Designing a small helical binder for uridylate kinase

A protein surface that mixes greasy side chains with charged ones poses a chemical problem: a binder must cover the nonpolar parts closely without stranding charges away from water. The site here, mostly helical, is such a surface on uridylate kinase from Thermoprotei. The binder has 63 residues, forming two helices joined by a loop. All structures and outcomes are computed, with each effect inferred from a predicted complex rather than measured.

Target sequence: MKIVLKISGKLVSPEDPGYISRITSVIDSLLKEGHRVVIVTGGGDIARRYISACRALGGNEGICDLVGIEASRLNAMLLITSLGDRAYRRVVRNVDELLQAWGTGLVIAAGGFQPGQSTVAVSAIIAETISADLLIYATVVSGIYDKDPLKDPSAKLLKRVSVSELRKILSGQSVAAGRYELIDPLALSILERSRIRTIVLDGRDPETILRAVKTGDVGTLITYE

Starting binder: DFAQEYLADLRELLAAWEELAQAQSAEGKGINYTPEEFEEDAEEIFENMEKIIEEAKKEKAKQ

The two are predicted to dock like this:
């Protein structure tokens, strides 16, 4: 299968190289089974701190996005390091570079692409571009809930959710930069038109990714009707 | 103060790189970054972030 794996920038960081090793061991297992993998990550704590400084010094959101994009590429470099000779040697920065790297057959690592695009959206763009069989969002929660589980203890984990239902859930939430890492409107639009099989799962246990690939019965499945 | 945060973050990145590279070497796997290459690319990224932030600061000062 062609698999795009987006891992939350909260998980991929220089503070926890052991987690990075566990993720790349999962990728090794996928490669041994004949899969192709593109891995995408965010900027994490470095992005958060440098964006905060940028905003305090007068940067608008587009300029702050440029800072976050650069920070995400630092984390992607750690993924490339951990993958060794199995990875394309450069962090991919756009669709043209993605297509060039795709021809090598190697694992591809990416951070952000351009302002206005989250790494969640970037992973959807990549998945559409390569006609991926599976897109996995590995986050720090079990999947998608019917309402914000941090605000409402009655929130329930959904095994399945349609794109249209997910839009309704998210429409009641702030679109400003926040603590809530769900799928943004751009990512939803790309998923809706491409209909890529997409699973949202808890990335804190990397072995959950292997279960998602083998069974598909993990976390939340996004449906298109 | 960017210079101090930059150097601390770069050191943490280089320490993480070393741990990951040593794990790859111990498993007999190839290494795709030399220490010099990794540091050079990481420094370029930090310099880009600094440049972006300094430009934002200069633009605000003109207002």
């Amino acid at each position: 299968m062609k698999i795009v794996l987006k891992i939350s920038g909260k998980l991929v960081s220089p503070e926890d190289p052991g987690y990075i090793s566990r993720i790349t061991s999962v990728i090794d297992s996928l490669l041994k089974e004949g899969h192709r993998v593109v891995i995408v990550t965010g900027g994490g704590d470095i992005a958060r701190r440098y964006i905060s400084a940028c905003r305090a010094l007068g940067g608008n959101e587009g300029i702050c996005d440029l800072v976050g994009i650069e920070a995400s590429r630092l984390n992607a470099m750690l993924l490339i390091t951990s993958l060794g000779d199995r990875a394309y040697r450069r962090v991919v920065r756009n669709v043209d570079e993605l297509l060039q790297a795709w021809g090598t057959g190697l694992v591809i690592a990416a951070g952000g692409f351009q302002p206005g695009q989250s790494t969640v959206a970037v992973s959807a763009i990549i998945a559409e571009t390569i006609s991926a069989d599976l897109l996995i969002y590995a986050t720090v929660v079990s999947g998608i809930y019917d309402k914000d589980p941090l605000k409402d203890p009655s929130a329930k984990l959904l095994k399945r959710v349609s794109v249209s239902e997910l839009r309704k859930i998210l429409s009641g939430q702030s679109v400003a930069a926040g603590r809530y890492e769900l799928i943004d409107p751009l990512a939803l639009s790309i998923l809706e038109r491409s209909r890529i099989r997409t699973i949202v799962l808890d990335g804190r246990d990397p072995e959950t990714i292997l279960r998602a690939v083998k069974t598909g019965d993990v976390g939340t499945l996004i449906t298109y009707e | 103060d960017f210079a101090q945060e930059y150097l601390a973050d770069l050191r943490e990145l280089l320490a993480a790189w070393e741990e990951l590279a040593q794990a790859q070497s111990a498993e007999g796997k190839g290494i795709n970054y030399t220490p010099e290459e990794f540091e050079e690319d990481a420094e370029e990224i930090f310099e880009n972030m600094e440049k972006i932030i300094e430009e934002a600061k200069k633009e605000k000062a003109k207002q």

Each trial makes substitutions in the baseline, the best binder so far. Substituted residues always belong to the binder, and their partners to the target.

Trial 1 makes A16→W and K57→W. A16 rests against the target's P14 and L78, and K57 against its L57. Predicted binding is heavily impaired, so the baseline stays. W57 keeps the same partner, while W16 spreads onto the target's V12, S13, P17 and I20. Binder residues E12 and L13 lose P14, suggesting that the large ring crowds its neighbors away.

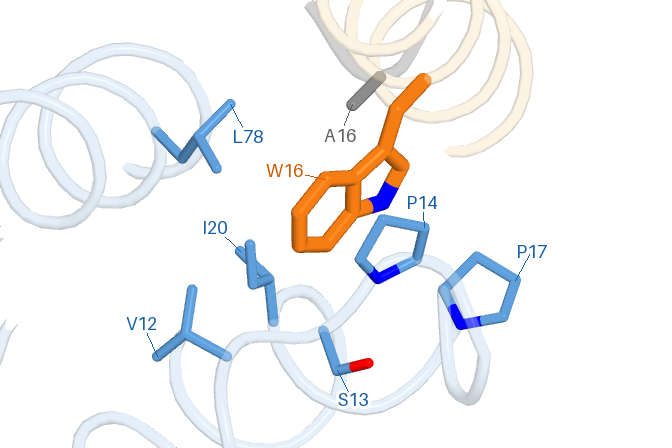
A16→W near the target's P14, P17 and L78, with the old side chain gray, the new one orange and target residues blue. Here and below, any dashes link polar atoms that lie close in one sampled model; the text counts only contacts that most of the models share.

Trial 2 pairs L13→M with A42→T. L13 lies against the target's P14, L74 and L78, and A42 grazes its L74 and M77. Predicted affinity holds steady, and neither substitution is kept. M13 retains leucine's partners and T42 settles against L74. Methionine, flexible and similar in size, probably fills the same nonpolar space.

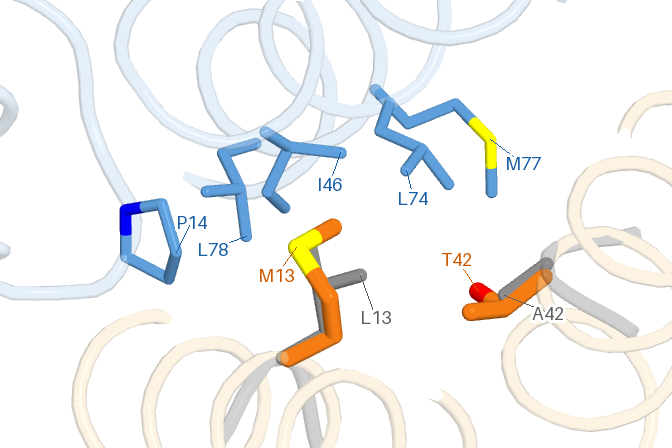
L13→M and A42→T among the target's P14, L74, M77 and L78.

Trial 3 combines E12→F, E37→P and K57→G. E12 touches the target's P14 near the like-charged E15, E37 forms a salt bridge with its R89, and K57 meets its L57. Computed affinity is severely compromised, and the baseline stands. No reliable complex emerges, so contacts cannot explain the result. Proline and glycine both tend to destabilize helices, which may matter in helix 2.

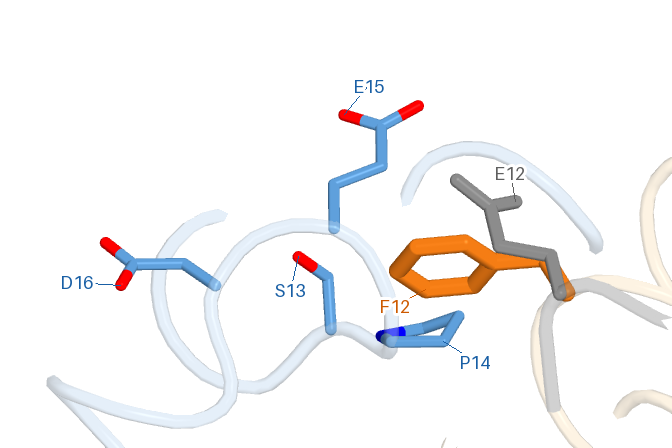
E12→F near the target's P14 and E15, overlaid on the baseline pose.

Trial 4 makes F2→M, L20→R and I52→Y. On the target, F2 touches Y50, L20 nestles among P17, I20, L78 and S82, and I52 meets L66 and V67. In predicted binding, this is a long step backward from the baseline. M2 and Y52 keep the old partners, but R20 only skims the target's S21 and S82, and binder D9 loses its polar bonds. A charge in leucine's largely nonpolar seat is a plausible cause.

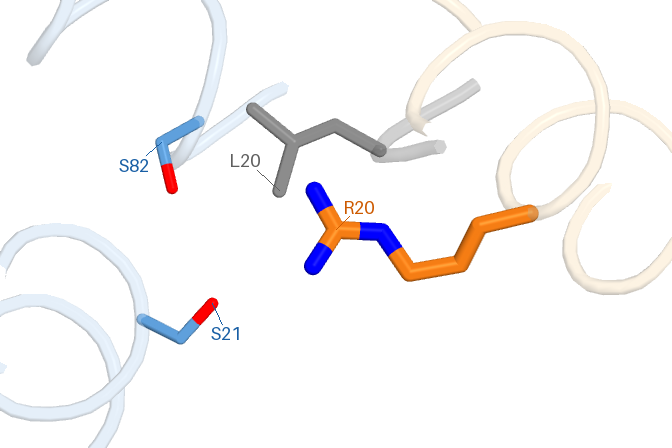
L20→R near the target's S21 and S82, with the old binder overlaid on the new pose.

Trial 5 brings Y6→M, D9→A and I53→A. Y6 has a backbone hydrogen bond to the target's Y50, D9 hydrogen-bonds to Y50 and pairs with its R49, and I53 touches its C54. What follows is a large predicted impairment, and the set is dropped. M6 keeps the backbone bond, but both alanines hardly reach the target. Losing polar bonds and packing together may be too costly.

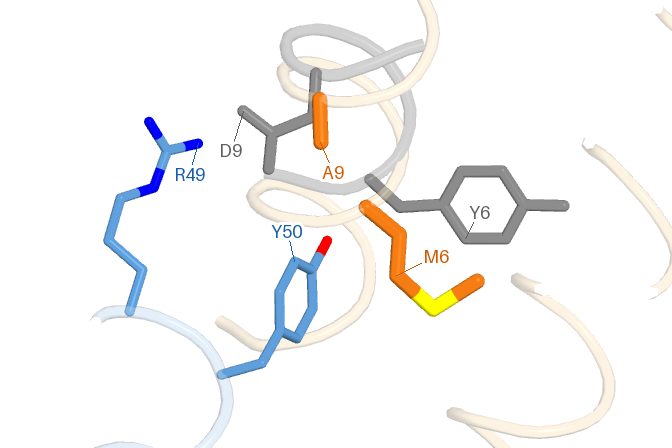
D9→A and Y6→M beside the target's R49 and Y50.

Trial 6 tries E19→I and L20→H. Both original residues touch the target's P17, and L20 also reaches its I20, L78 and S82. Modelled affinity falls sharply, leaving the baseline in place. Neither new residue holds a lasting contact, and binder Y6 now meets the target's P14 while E12 leaves it. Helix 1 appears to slip, perhaps because polar histidine replaces leucine poorly.

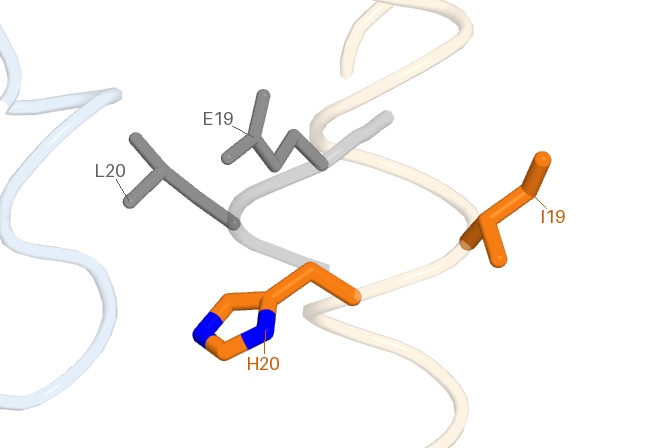
L20→H and E19→I, with the old binder overlaid on the new pose.

Trial 7 makes A16→S and E19→S, where A16 contacts the target's P14 and L78, and E19 its P17. Predicted affinity is badly compromised, and both are discarded. Neither serine stays in contact, and helix 1 rearranges much as in trial 6. A hydroxyl facing leucine and proline may be unwelcome, though the loss of E19, common to both trials, could also be responsible.

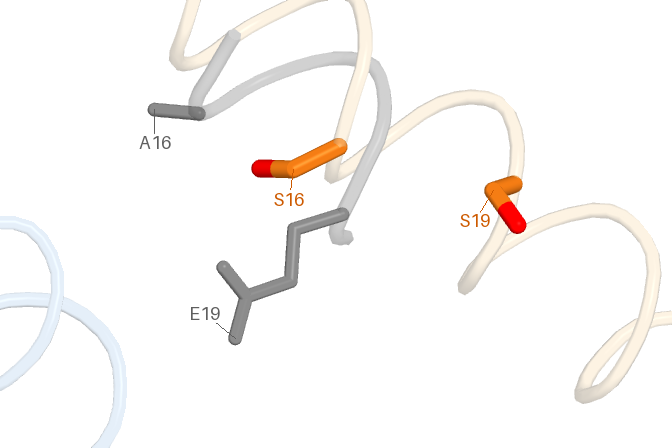
A16→S and E19→S, with the old binder overlaid on the new pose.

Trial 8 combines N32→K, M49→D and I53→V. N32 hydrogen-bonds to the target's backbone at I80 and G84, M49 sits among its Y50, V67, E70 and A71, and I53 touches its C54. Predicted binding drops far behind the baseline. No dependable pose is found. One suspect is aspartate 49, which would bring a negative charge into a mostly nonpolar space beside E70.

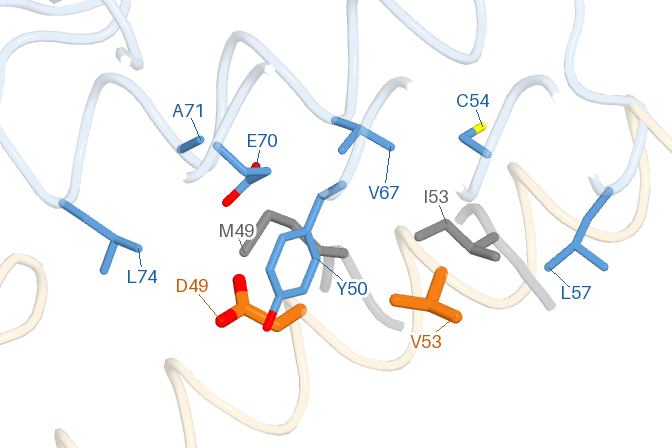
M49→D and I53→V near the target's Y50, C54, V67 and E70, overlaid on the baseline pose.

Trial 9 introduces E19→D, N32→F and A42→V. E19 touches the target's P17, N32 bonds to its backbone, and A42 brushes its L74 and M77. The computed result is a severe impairment, so nothing carries forward. The pose is too uncertain to interpret. Phenylalanine cannot make asparagine's side-chain hydrogen bonds, but either accompanying substitution could also contribute.

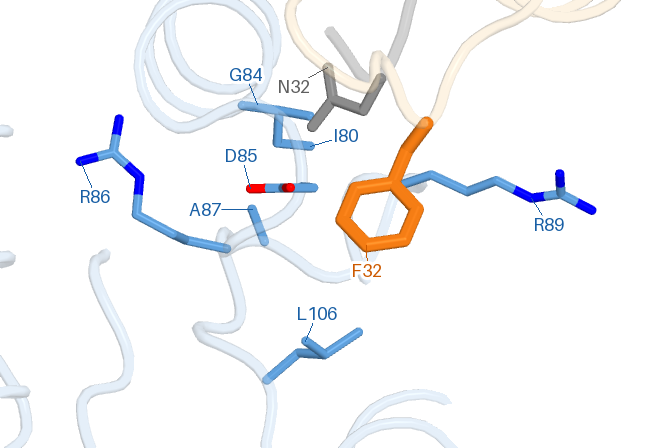
N32→F near the target's I80, G84, D85 and R89.

Trial 10 makes D9→I, L13→I and N48→I. D9 engages the target's R49 and Y50, L13 its P14, L74 and L78, and N48 hydrogen-bonds to its E70. Expected affinity goes down steeply, and the baseline remains. No trustworthy pose results. Isoleucine offers no polar group at positions 9 and 48, which could leave their former partners poorly satisfied.

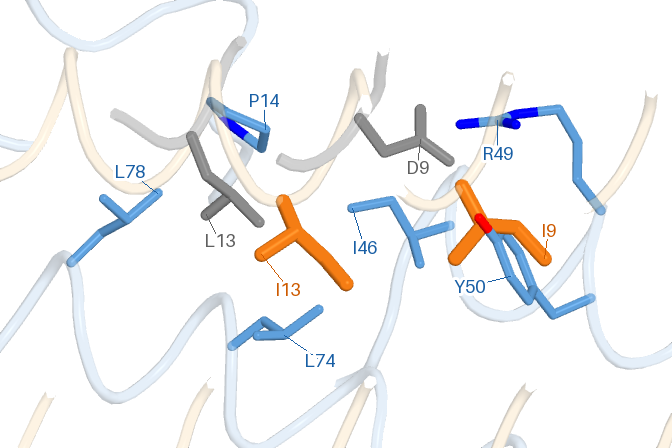
L13→I and D9→I near the target's P14, R49, Y50 and L74, overlaid on the baseline pose.

Trial 11 pairs E5→Q with D9→S. E5 only skirts the target's R49 and Y50, whereas D9 bonds to both. Predicted affinity is greatly compromised, and the pair is dropped. The binder shifts: Q5 has no stable partner, S9 lands on the target's P14, and binder L13 leaves the target's L74. Removing both acids near R49 may loosen this end of helix 1.

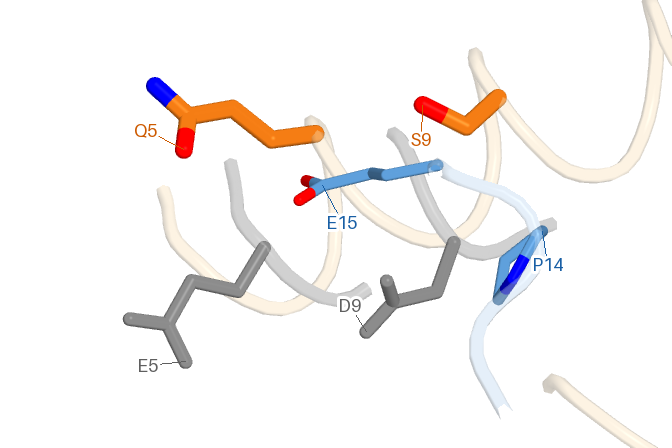
D9→S and E5→Q near the target's P14 and E15, with the old binder overlaid on the new pose.

Trial 12 makes D9→Q, E12→D and L13→M. D9 bonds to the target's R49 and Y50, E12 sits by its P14 and E15, and L13 covers its P14, L74 and L78. In predicted binding this is neither a gain nor a loss, so the baseline is retained. D12 and M13 keep the old contacts, while Q9 merely brushes the target's I46 and R49. The D9 salt bridge therefore looks dispensable, at least with glutamine here and E5 still present.

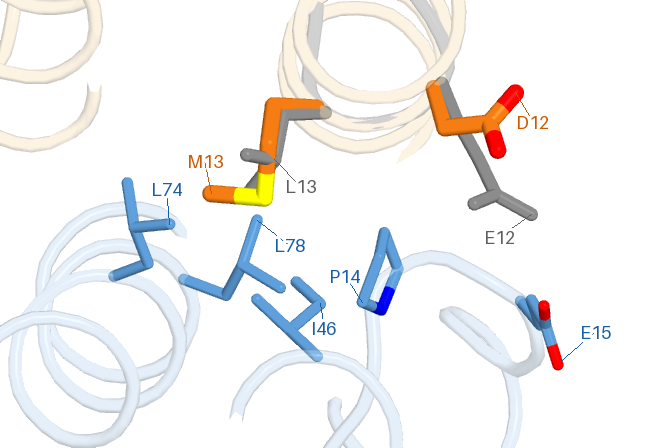
L13→M and E12→D near the target's P14, E15, L74 and L78.

Trial 13 combines L13→F and L20→I. L13 contacts the target's P14, L74 and L78, and L20 its P17, I20, L78 and S82. Predicted binding is enhanced, and this becomes the baseline. Both positions keep their partners, with F13 adding the target's I46 and the new isoleucine adding its T81, although binder N32 loses its bond to I80. Fuller nonpolar packing probably helps, but neither substitution can be credited alone.

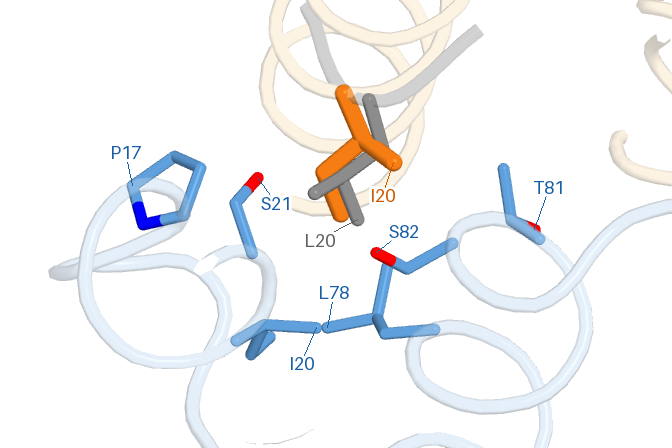
L20→I among the target's P17, I20, L78, T81 and S82.

Trial 14 makes F2→I, F13→K and I52→R. F2 touches the target's Y50, F13 covers its P14, I46, L74 and L78, and I52 meets its L66 and V67. Modelled affinity plunges, and the baseline holds. No credible pose remains. Lysine and arginine would each put a charge against hydrocarbon, probably paying to shed water with little in return.

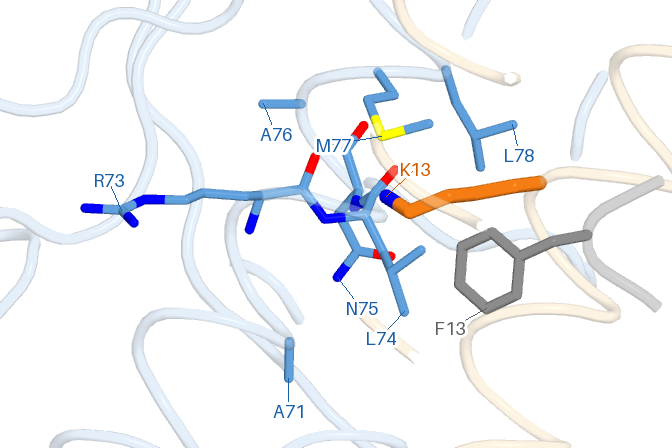
F13→K near the target's L74, M77 and L78, overlaid on the baseline pose.

Trial 15 tries K29→F, F38→I and F46→E. K29 pairs with the target's D28 near its R86, F38 lies on its M77 and L78, and F46 on its I46, Y50 and L74. Computed affinity is severely compromised, and all are discarded. The complex cannot be placed reliably. Burying glutamate at 46 may be the largest cost, though a salt bridge partner and another aromatic ring also disappear.

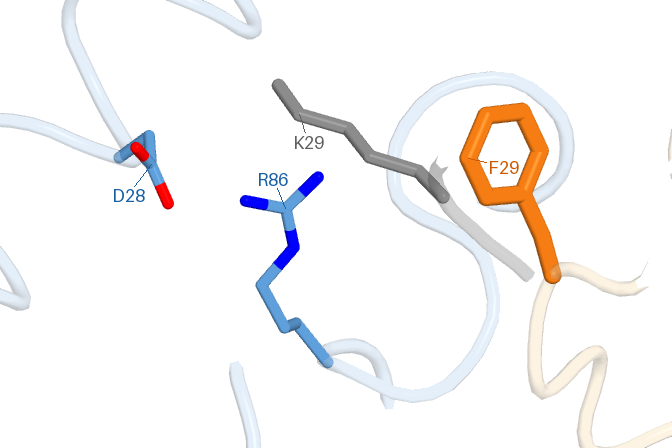
K29→F beside the target's D28 and R86.

Trial 16 makes F2→L, E12→L and G30→K. F2 touches the target's Y50, E12 meets its P14 close to E15, and G30 grazes its G84. Predicted binding improves on the baseline, and all three carry forward. L2 and K30 make only glancing contact, while L12 lies against both P14 and E15. Replacing repulsion between glutamates with packing is an attractive explanation, although no variant isolates it.

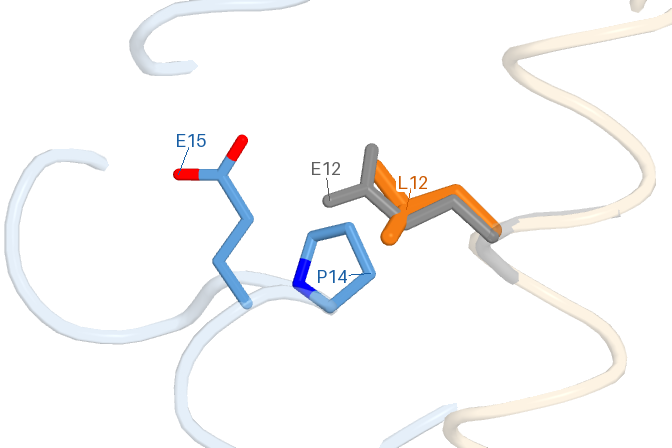
E12→L beside the target's P14 and E15.

Trial 17 combines E37→R, D41→Y and N48→S. In this baseline both acids form salt bridges with the target's R89, D41 also touches its M77, and N48 hydrogen-bonds to its E70. Predicted binding is impaired, so the baseline stays. R37 finds no lasting partner, Y41 rests on the target's L74 and M77, and S48 touches E70 without bonding. New hydrogen bonds elsewhere apparently fail to repay the lost polar pairings.

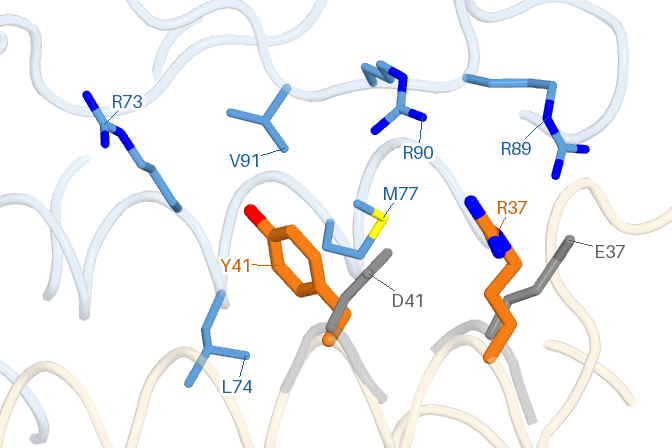
D41→Y and E37→R near the target's L74, M77 and R89.

Trial 18 makes A16→G and M49→L. A16 touches the target's P14 and L78, and M49 its Y50, V67 and E70. Predicted affinity holds steady, and neither is adopted. G16 loosens its contacts, while L49 keeps methionine's partners. Position 16 seems to need little bulk, and position 49 appears to accept another nonpolar chain of similar size.

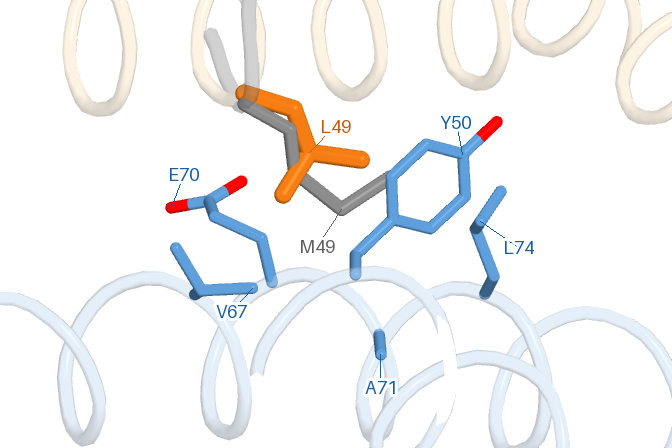
M49→L among the target's Y50, V67 and E70.

The best design overall comes from trial 16 and carries F2→L, E12→L, L13→F, L20→I and G30→K. Its modelled interface is confident, and its predicted binding is far better than that of the starting binder.

Final binder: DLAQEYLADLRLFLAAWEEIAQAQSAEGKKINYTPEEFEEDAEEIFENMEKIIEEAKKEKAKQ

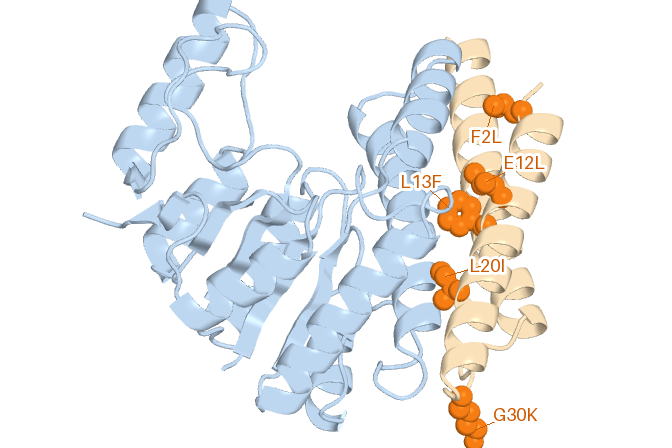
The final complex, with the target pale blue, the binder pale orange and side chains that differ from the start as orange spheres.

For this target, the predictions favor a nonpolar core with matching charges around it. On helix 1, they favor phenylalanine at 13 and isoleucine at 20, covering the target's P14, P17, I46, L74 and L78, with a small residue, alanine or glycine, at 16 and leucine at 12 beside the target's E15. On helix 2, the best design keeps aromatic rings at 38 and 46 and nonpolar chains at 45, 49, 52 and 53, over a stretch that includes the target's Y50, C54, V67, L74 and M77.

At the edges, the predictions favor keeping an acid near the target's R49, from binder position 5 or 9, acids at 37 and 41 facing its R89, and a hydrogen-bonding residue at 48 facing its E70. They argue against charges in the core, tryptophan or serine at 16, and helix-breaking residues, and they give no support to replacing E19 or N32. Because substitutions always came in groups, each preference for a single position remains an inference.